# Designing an antibody Fv against an EfeO-type cupredoxin-like domain

A loop arginine, sitting right next to an aspartate, is the most distinctive residue of this site. It belongs to the target, an EfeO-type cupredoxin-like domain-containing protein from Ascidiaceihabitans. All structures and binding outcomes here are in silico predictions from a model's assessment of the interface, not measurements.

Target sequence: MLRKIACLAAVAGAFISTPTYAAEHNILVLPTAYFPQTSYVSAGDTLEFANSSLETITVTSVDGEWTTGPLGPEQSATIVVTAGMSRDFIHEGVTDENGDPAVTGIIEFGSAPLK

Starting Fv: VH: QVQLVESGPGRVKPSQTLSLTCTVSGDSIGSSKYQWNWIRQPAGKELEWIGRIVRTGRAFYNPSLKSRVTISVDRSKNEFSLTLNSVTAADTAVYFCGRNRDRLDDQYWGQGTLVTVSS VL: AIQMTQSPSTLSASVGDRVTITCRASQDIYSRLAWYQQKPGKAPKLLIYDARFLQSGVPTRFSGSGSGTEFTLTISSLQPDDFASYYCQQYLGTSTFGRGTKVEIK

Folding the sequences together gives this model.
């Protein structure tokens, strides 16, 4: 009798929906680049920005909607992907001779193209 | 509810500077959600994107105009502005200001203002 | 700068026709493409954003498709209100409009 009750508890576990896995995307923050430069994401995914340089670097969306804040050498931060988020990001305060962002990265929704 | 209104001179002499202001009401130019654009259209011709500015003051310009154009924001007046230097007759157009999010949805456009470049 | 090649420049059509307009980008712009309708003396009206999403209040006879470098606006059954000019716009970084397509009554 008690073992059949334990089987019902196991069957109750079968009604629990499998959670949708959010993918984790790792982005290296380099002095002059992001690797990868383009990340293909879905809403609910996470982006981990890891500073692989000897400088403090802040990653910010170009419009200022989101930021990692300052990342010291070997520090990292996580940004949660939302459906409406700004999709282009830069090294804050790092510009070329023309005042344009010198280091840019891209977020794109969907799957990476096959080559 | 949200309104964008262009203002400035209707006529500018060749080689002078064109200056326009977009006054925003019903929304804050300091919002992190929005981008603020200038677009123009010469009579009978295609649309030309001039540039945009975001709340941080960062601006992006059409490469063909970049050497002559400045866009700026004044958060205290809830305005953003266009300056175009060294104008010619080719700069005669209807000038629009506009607002959108990153994916270009949630758009508002001004009614447009005609600027004529002539002596 | 990213060049946009829009075709055709002029299109003659009748009410009820299926109309197809194309834009080609000079480089990969992912899905960063919008479609606009413009009538004389008016500001452009957004139809489609991010290549395929219909703007609120736009009739479902309008649809967009494509990604990367090739994009299409389709009007499944042309209505009298649809005689206008149509523009694509790329917005990866800077922005570029196509030269437009005038849809005229046949």
């Amino acid at each position: 009798m008690l073992r059949k009750i334990a089987c019902l508890a196991a069957v109750a576990g079968a009604f629990i929906s499998t959670p949708t896995y959010a993918a984790e995307h790792n982005i290296l923050v380099l002095p002059t680049a992001y690797f990868p430069q383009t990340s293909y994401v879905s809403a609910g995914d996470t982006l981990e920005f890891a500073n692989s340089s000897l400088e403090t670097i802040t990653v910010t969306s170009v419009d200022g909607e989101w930021t990692t804040g300052p990342l010291g050498p070997e520090q990292s931060a996580t940004i949660v992907v939302t459906a409406g988020m700004s999709r282009d990001f830069i090294h804050e305060g790092v510009t070329d001779e023309n005042g344009d962002p010198a280091v840019t990265g891209i977020i794109e929704f969907g799957s990476a193209p096959l080559k | 509810q949200v309104q964008l209104v262009e203002s400035g001179p209707g006529r500018v002499k060749p080689s002078q500077t064109l200056s326009l202001t977009c006054t925003v009401s019903g929304d804050s130019i300091g919002s992190s959600k929005y981008q603020w654009n200038w677009i123009r259209q010469p009579a009978g011709k295609e649309l030309e994107w001039i540039g945009r500015i975001v709340r941080t003051g960062r601006a992006f310009y059409n490469p063909s105009l970049k050497s002559r154009v400045t866009i700026s924001v004044d958060r205290s007046k809830n305005e953003f502005s266009l300056t175009l230097n060294s104008v010619t007759a080719a700069d005669t157009a209807v000038y629009f200001c506009g607002r959108n999010r990153d994916r270009l949805d949630d758009q508002y456009w001004g009614q447009g203002t005609l600027v004529t470049v002539s002596s | 700068a990213i060049q946009m090649t829009q075709s055709p420049s002029t299109l003659s059509a009748s009410v009820g026709d299926r109309v197809t307009i194309t834009c080609r980008a000079s480089q990969d712009i992912y899905s960063r493409l919008a479609w606009y309708q413009q009538k004389p003396g008016k500001a452009p009206k957004l139809l489609i954003y991010d290549a395929r999403f219909l703007q609120s209040g736009v009739p479902t006879r309008f649809s967009g498709s494509g990604s990367g470098t090739e994009f299409t606006l389709t009007i499944s059954s042309l209505q009298p209100d649809d005689f206008a000019s149509y523009y694509c716009q790329q917005y990866l970084g800077t922005s570029t409009f196509g030269r437009g397509t005038k849809v005229e009554i046949k």

Numbering is sequential along each chain. Antibody residues carry HC (heavy chain) or LC (light chain), and unlabelled residues are the target's.

The arginine is Arg87. In the starting model it forms salt bridges with HC Asp102 and LC Asp50, while LC Arg32 pairs with Asp88 and Glu108. HC CDR2 lies against the loop from Val62 to Glu65. Each trial is compared with the reference, the best design so far.

## The heavy-chain loops facing Arg87 and Asp63

Trial 1 makes HC D102R in CDR3, and predicted affinity falls sharply. HC Asp102 rests against Ser86 and pairs with Arg87, although it is also close to the like-charged Asp88. The variant has no reliable pose, so its contacts cannot be read. Reversing the charge probably turns attraction to Arg87 into repulsion, which any pairing with Asp88 fails to offset.

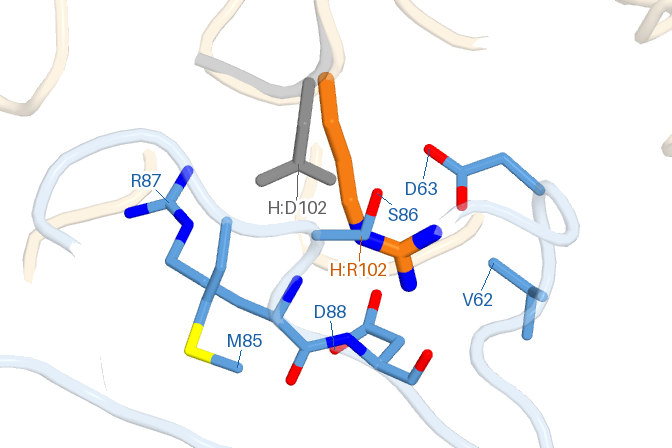
HC D102R overlaid on the reference pose near Ser86, Arg87 and Asp88, with the old side chain gray, the new one orange and target residues blue. Only one of the repeated predictions is pictured each time, with dashes for its possible hydrogen bonds; the description keeps to bonds found in a majority of the models.

Trial 2 edits the next position, HC R103Y, and the predicted effect is positive. The arginine only grazes Ala83 and Arg87. The tyrosine lies against Gly84, Arg87 and Phe109 and hydrogen bonds to the Met85 backbone, while HC Asp102 loses its packing on Ser86. A ring with a polar tip seems to suit this mix of exposed backbone and side-chain surface. This design becomes the reference.

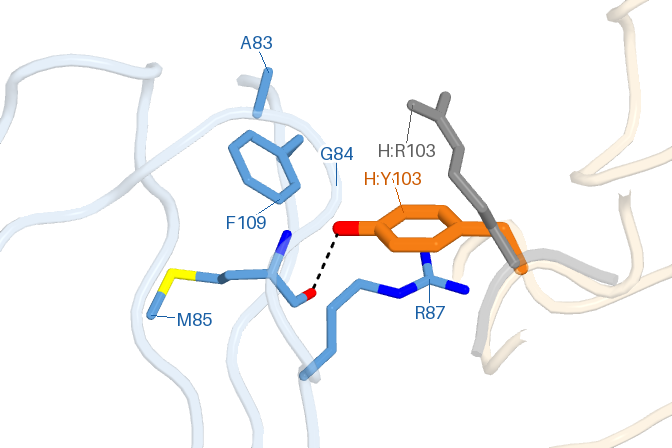
HC R103Y with Ala83, Gly84, Met85, Arg87 and Phe109.

Trial 3, HC Y103F, is predicted to be severely damaging, and the model cannot place the variant with confidence. Phenylalanine keeps the ring but lacks the hydroxyl, the likely partner of the Met85 backbone. That suggests a ring here needs its polar group.

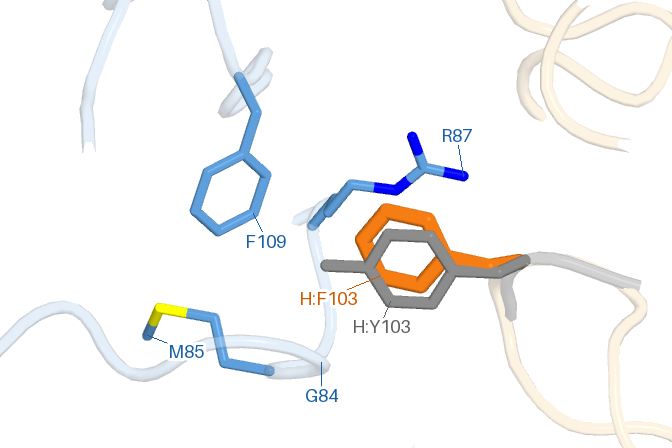
HC Y103F on the reference pose, beside Gly84, Met85, Arg87 and Phe109.

In trial 4, HC T56K in CDR2 is strongly disfavored by the calculation. The threonine only brushes Val62, Asp63 and Gly64, and the lysine variant gives no dependable pose. A long side chain might crowd the loop or alter its shape, but such light contacts do not explain so large a loss.

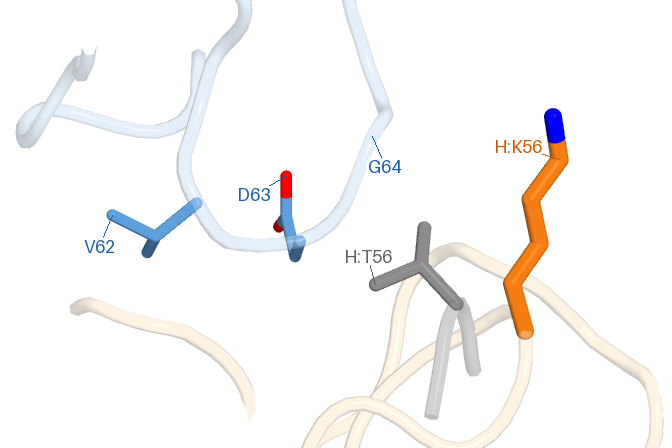
HC T56K on the reference pose, beside Val62, Asp63 and Gly64.

## The charged cluster around Arg87

Trial 5 combines HC D102F with LC R32G in CDR1, and predicted affinity is far lower. In the reference, HC Asp102 engages both the charge and the backbone of Arg87. LC Arg32 lies against Arg87 despite their like charges, forms salt bridges with Asp88 and Glu108, and hydrogen bonds to the Ile107 backbone. Neither replacement can supply those salt bridges, and no credible pose emerges. The blame cannot be divided between the edits.

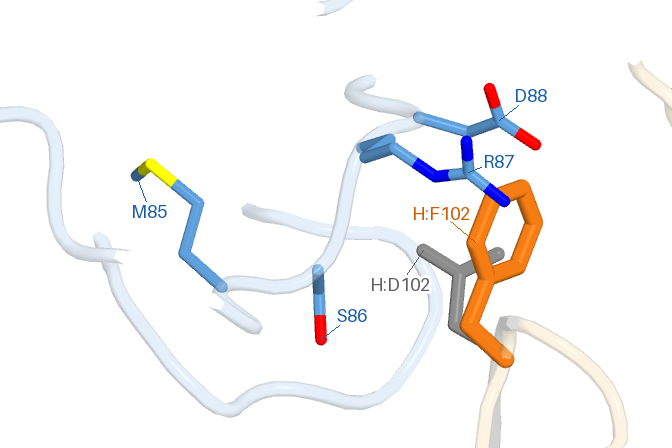
HC D102F on the reference pose, with Met85, Ser86, Arg87 and Asp88.

Trial 6 pairs HC D102Q with LC D50Q in CDR2. The predicted effect is strongly negative, with no trustworthy pose. Both aspartates form salt bridges with Arg87, and glutamine can hydrogen bond but carries no charge. Polarity alone therefore seems insufficient, although the trial does not show whether one aspartate would do.

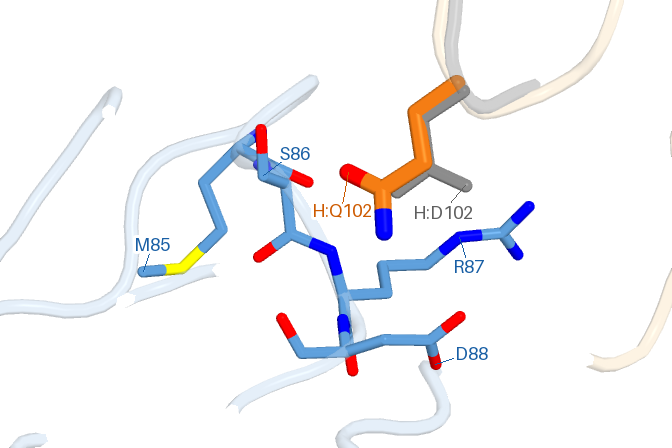
HC D102Q on the reference pose, next to Met85, Ser86, Arg87 and Asp88.

With HC Y103F and LC R32F together in trial 7, predicted affinity falls steeply and the pose is again uncertain. The edits remove the likely bond to Met85 and the charge that pairs with Asp88 and Glu108. HC Y103F causes a large predicted loss alone, so this says little about LC R32F except that it offers no rescue.

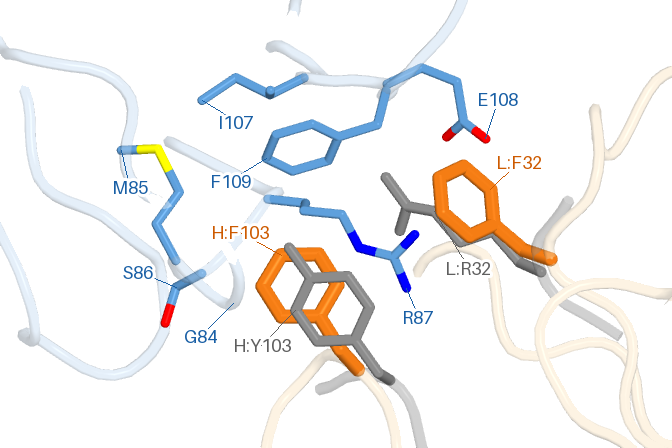
LC R32F and HC Y103F on the reference pose, with Met85, Arg87, Ile107, Glu108 and Phe109.

Trial 8 makes LC R32E alone, which is predicted to be highly damaging and leaves the placement unresolved. Glutamate could in principle pair with Arg87, but it would also face Asp88 and Glu108 and could not donate a hydrogen bond to the Ile107 backbone. The acidic neighbors appear to decide which charge belongs here.

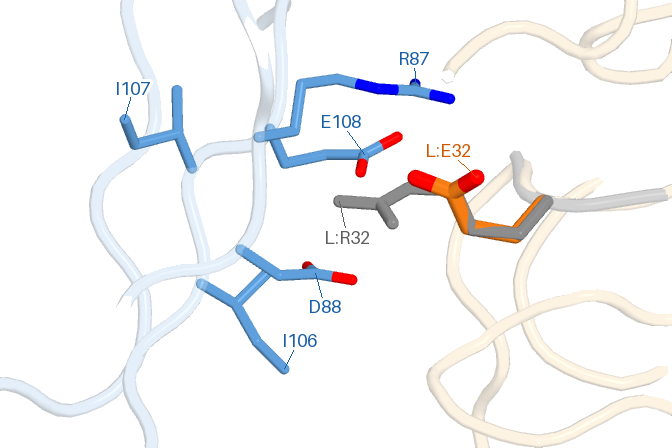
LC R32E on the reference pose, among Arg87, Asp88, Ile107 and Glu108.

## The flanks: Val62, Met85 and the Ile106 strand

Trial 9 makes HC R58L in CDR2, and predicted affinity rises. The arginine's starting hydrogen bond to the Val62 backbone is already absent in the reference, where it only rests on Ile90. Leucine sits against Pro101 instead. A compact hydrocarbon plausibly suits this nonpolar patch better than an unpaired charge. The edit is carried forward alongside HC Tyr103.

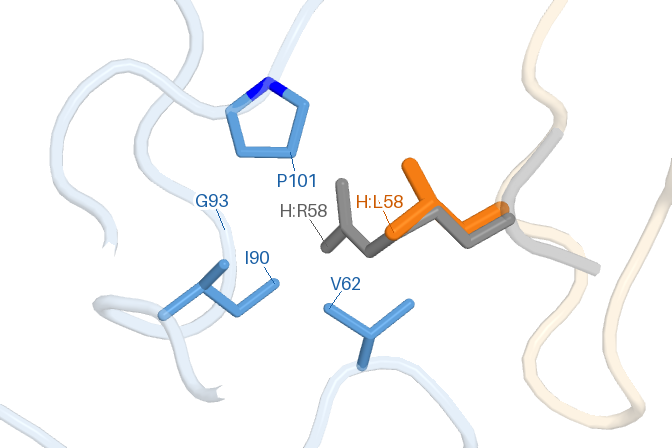
HC R58L with Val62, Ile90 and Pro101.

Trial 10, HC R55G in the same loop, is predicted to be tolerated, with no real change. The arginine hydrogen bonds to the backbone of Asp63 and Gly64, whereas glycine makes no lasting contact. These bonds apparently add little, perhaps because water can replace them. The reference keeps HC Arg55.

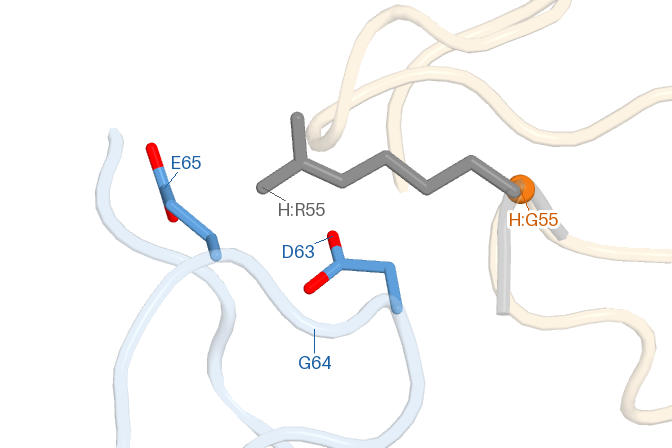
HC R55G beside Asp63, Gly64 and Glu65.

Trial 11 returns to CDR3 with HC Y103D, and the calculation heavily disfavors it. The tyrosine now covers Gly84, Met85 and Arg87 and retains its bond to the Met85 backbone. The variant has no convincing pose. Aspartate is probably too short for that surface and cannot donate to a backbone carbonyl, so complementing the charge of Arg87 is not enough here.

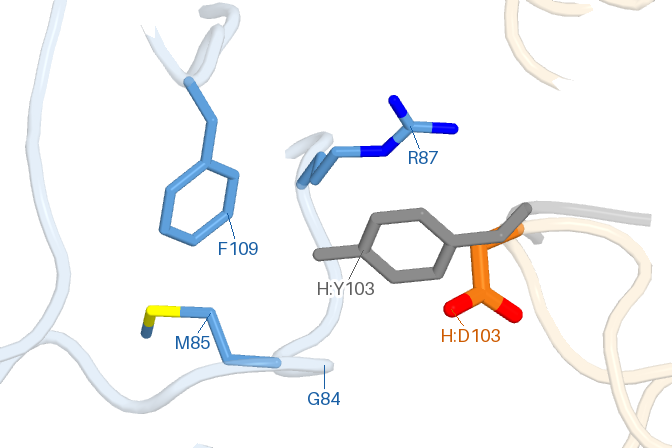
HC Y103D on the reference pose, with Gly84, Met85, Arg87 and Phe109.

In trial 12, LC Y30M in CDR1 leaves predicted affinity about level. The tyrosine hydrogen bonds to Thr38 and lies across Thr38, Ile106 and Glu108. Methionine keeps only the packing against Ile106 and Glu108, and LC Ser31 also loses a hydrogen bond to Glu108. Covering the strand may matter more than these polar extras. The edit is not kept.

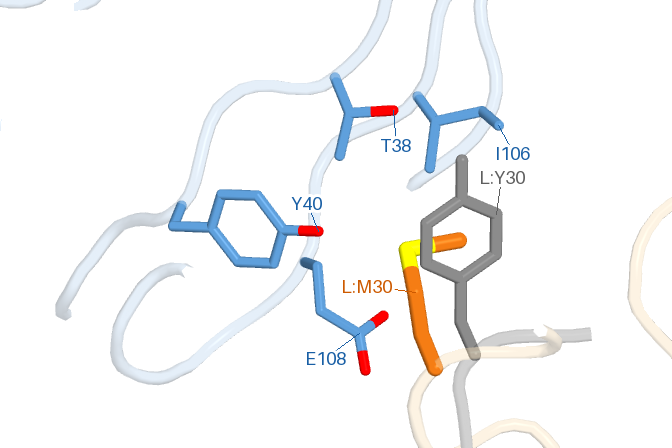
LC Y30M with Thr38, Tyr40, Ile106 and Glu108.

Trial 13 makes HC V54N in CDR2, and predicted affinity is lower. Valine nestles against Asp63, while asparagine gives up that contact for a hydrogen bond to the Val62 backbone. An amide must shed water to form such a bond, so the exchange may not repay the lost packing.

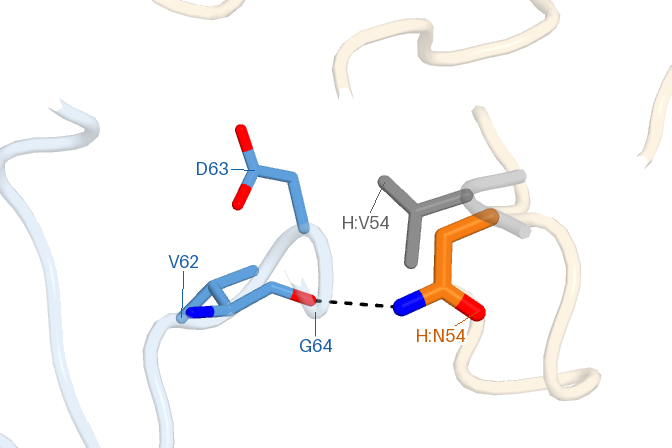
HC V54N beside Val62, Asp63 and Gly64.

For LC L92F in CDR3, trial 14, the predicted effect is negative. Phenylalanine makes fuller contact with Ile106 than the leucine, which scarcely reaches it. However, the backbone bond between LC Ser31 and Glu108 disappears, as does the bond from LC Arg32 to the Ile107 backbone. The larger ring may nudge LC CDR1 out of position.

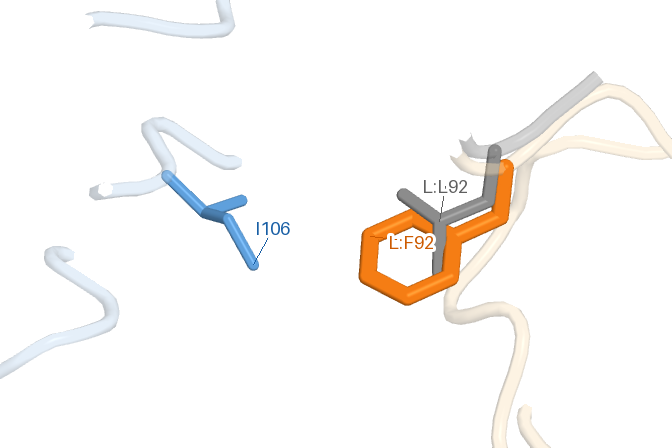
LC L92F next to Ile106.

## The CDR3 loops and the heavy-chain rim

Trial 15 combines HC Y103R with LC G93L in CDR3, and the pair is predicted to be advantageous. The restored HC Arg103 hydrogen bonds to the backbone of Ala83, Gly84 and Met85 and lies against Gly84 and Arg87, despite the nearby like charge. LC Leu93 reaches Asp88 and Thr104, where glycine has no steady contact. HC Leu58 also gains contact with Val62, and framework HC Lys66 with Asn98.

The same arginine hardly engages the target in the starting design, so its fit seems to depend on its surroundings. Neither edit can be credited separately, and both enter the new reference.

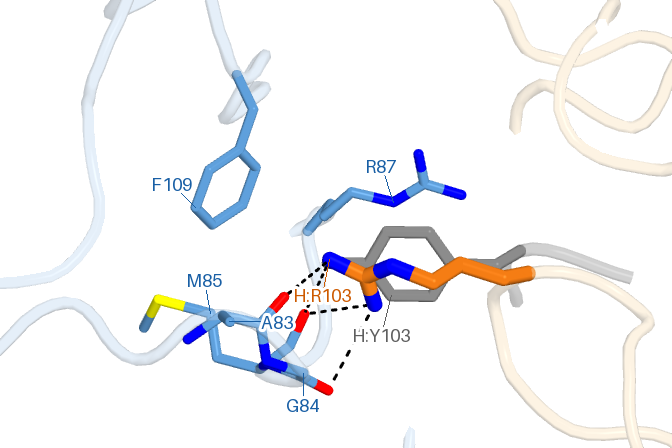
HC Y103R with Ala83, Gly84, Met85, Arg87 and Phe109.

Trial 16, HC S32V in CDR1, has an essentially neutral predicted effect. Serine skims Asp63 and Glu65, and valine settles against Glu65. Hydrocarbon beside an acidic loop residue probably earns little, so the reference stands.

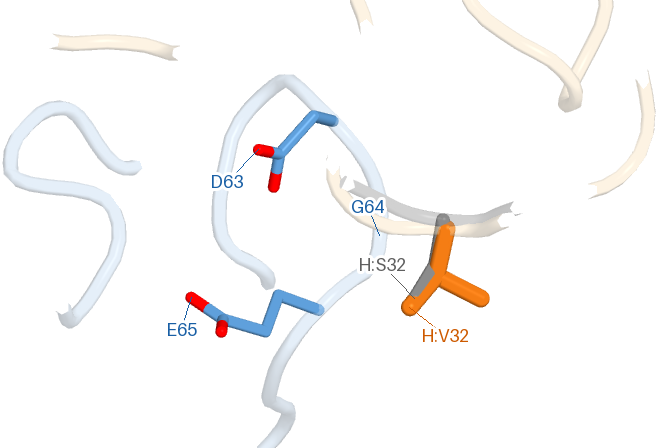
HC S32V beside Asp63, Gly64 and Glu65.

In trial 17, HC F60L in CDR2 is predicted to be tolerated, without a gain. Phenylalanine touches Val62 and Pro101, and leucine keeps only Pro101. LC Leu93 shifts from Asp88 and Thr104 to Val62, while HC Lys66 packs against Asp100. The neighbors may be compensating for the smaller side chain. HC Phe60 stays.

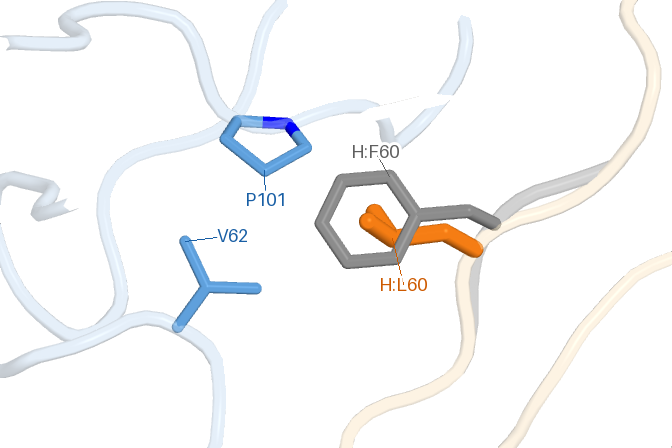
HC F60L with Val62 and Pro101.

Trial 18 repeats HC V54N on the current reference, and predicted affinity is about unchanged. Asparagine again bonds to the Val62 backbone, but this time it also preserves the valine's contact with Asp63. Together with trial 13, this suggests that the packing is the useful feature. The edit is not adopted.

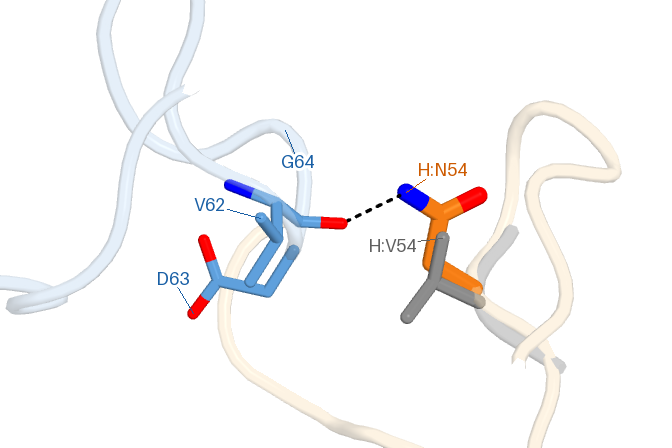
HC V54N with Val62, Asp63 and Gly64.

## The interface as a whole

The best design comes from trial 15. It differs from the start only by HC R58L and LC G93L, since HC position 103 is back to arginine. Its predicted affinity is far higher, and its interface is modelled with confidence.

Final Fv: VH: QVQLVESGPGRVKPSQTLSLTCTVSGDSIGSSKYQWNWIRQPAGKELEWIGRIVRTGLAFYNPSLKSRVTISVDRSKNEFSLTLNSVTAADTAVYFCGRNRDRLDDQYWGQGTLVTVSS VL: AIQMTQSPSTLSASVGDRVTITCRASQDIYSRLAWYQQKPGKAPKLLIYDARFLQSGVPTRFSGSGSGTEFTLTISSLQPDDFASYYCQQYLLTSTFGRGTKVEIK

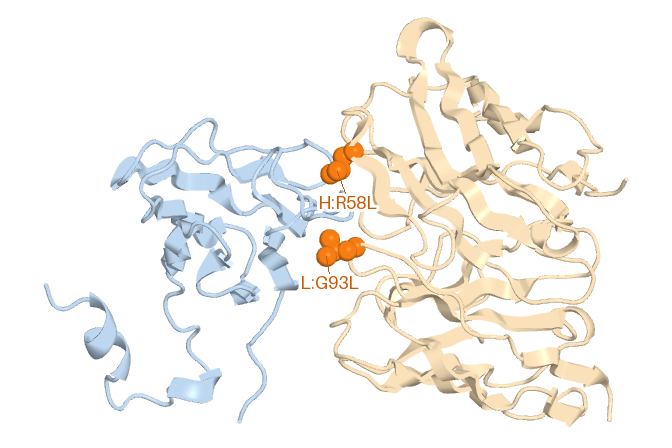
The whole final complex, with the target pale blue, the Fv pale orange and the side chains that differ from the start as orange spheres.

The predictions favor a matched charge pattern at the center: acidic HC Asp102 and LC Asp50 facing Arg87, and basic LC Arg32 facing Asp88 and Glu108. The case for LC Asp50 rests on its salt bridge and a paired edit. At HC position 103 they favor a long hydrogen-bond donor, tyrosine or arginine depending on context, that can reach the backbone around Met85.

Around that center, the predictions favor moderate nonpolar packing: HC Leu58 and HC Phe60 near Val62 and Pro101, HC Val54 against Asp63, and LC Tyr30 or methionine over Ile106. LC Leu93 adds contact with Asp88 and Thr104, though it is never tested alone. HC positions 32, 55 and 60 each accept the replacement tried.

The changes to avoid, by these predictions, are reversing or stripping the central charges, phenylalanine or aspartate at HC position 103, lysine at HC position 56, and a bulky ring at LC position 92, where the added contact comes with lost hydrogen bonds to Ile107 and Glu108.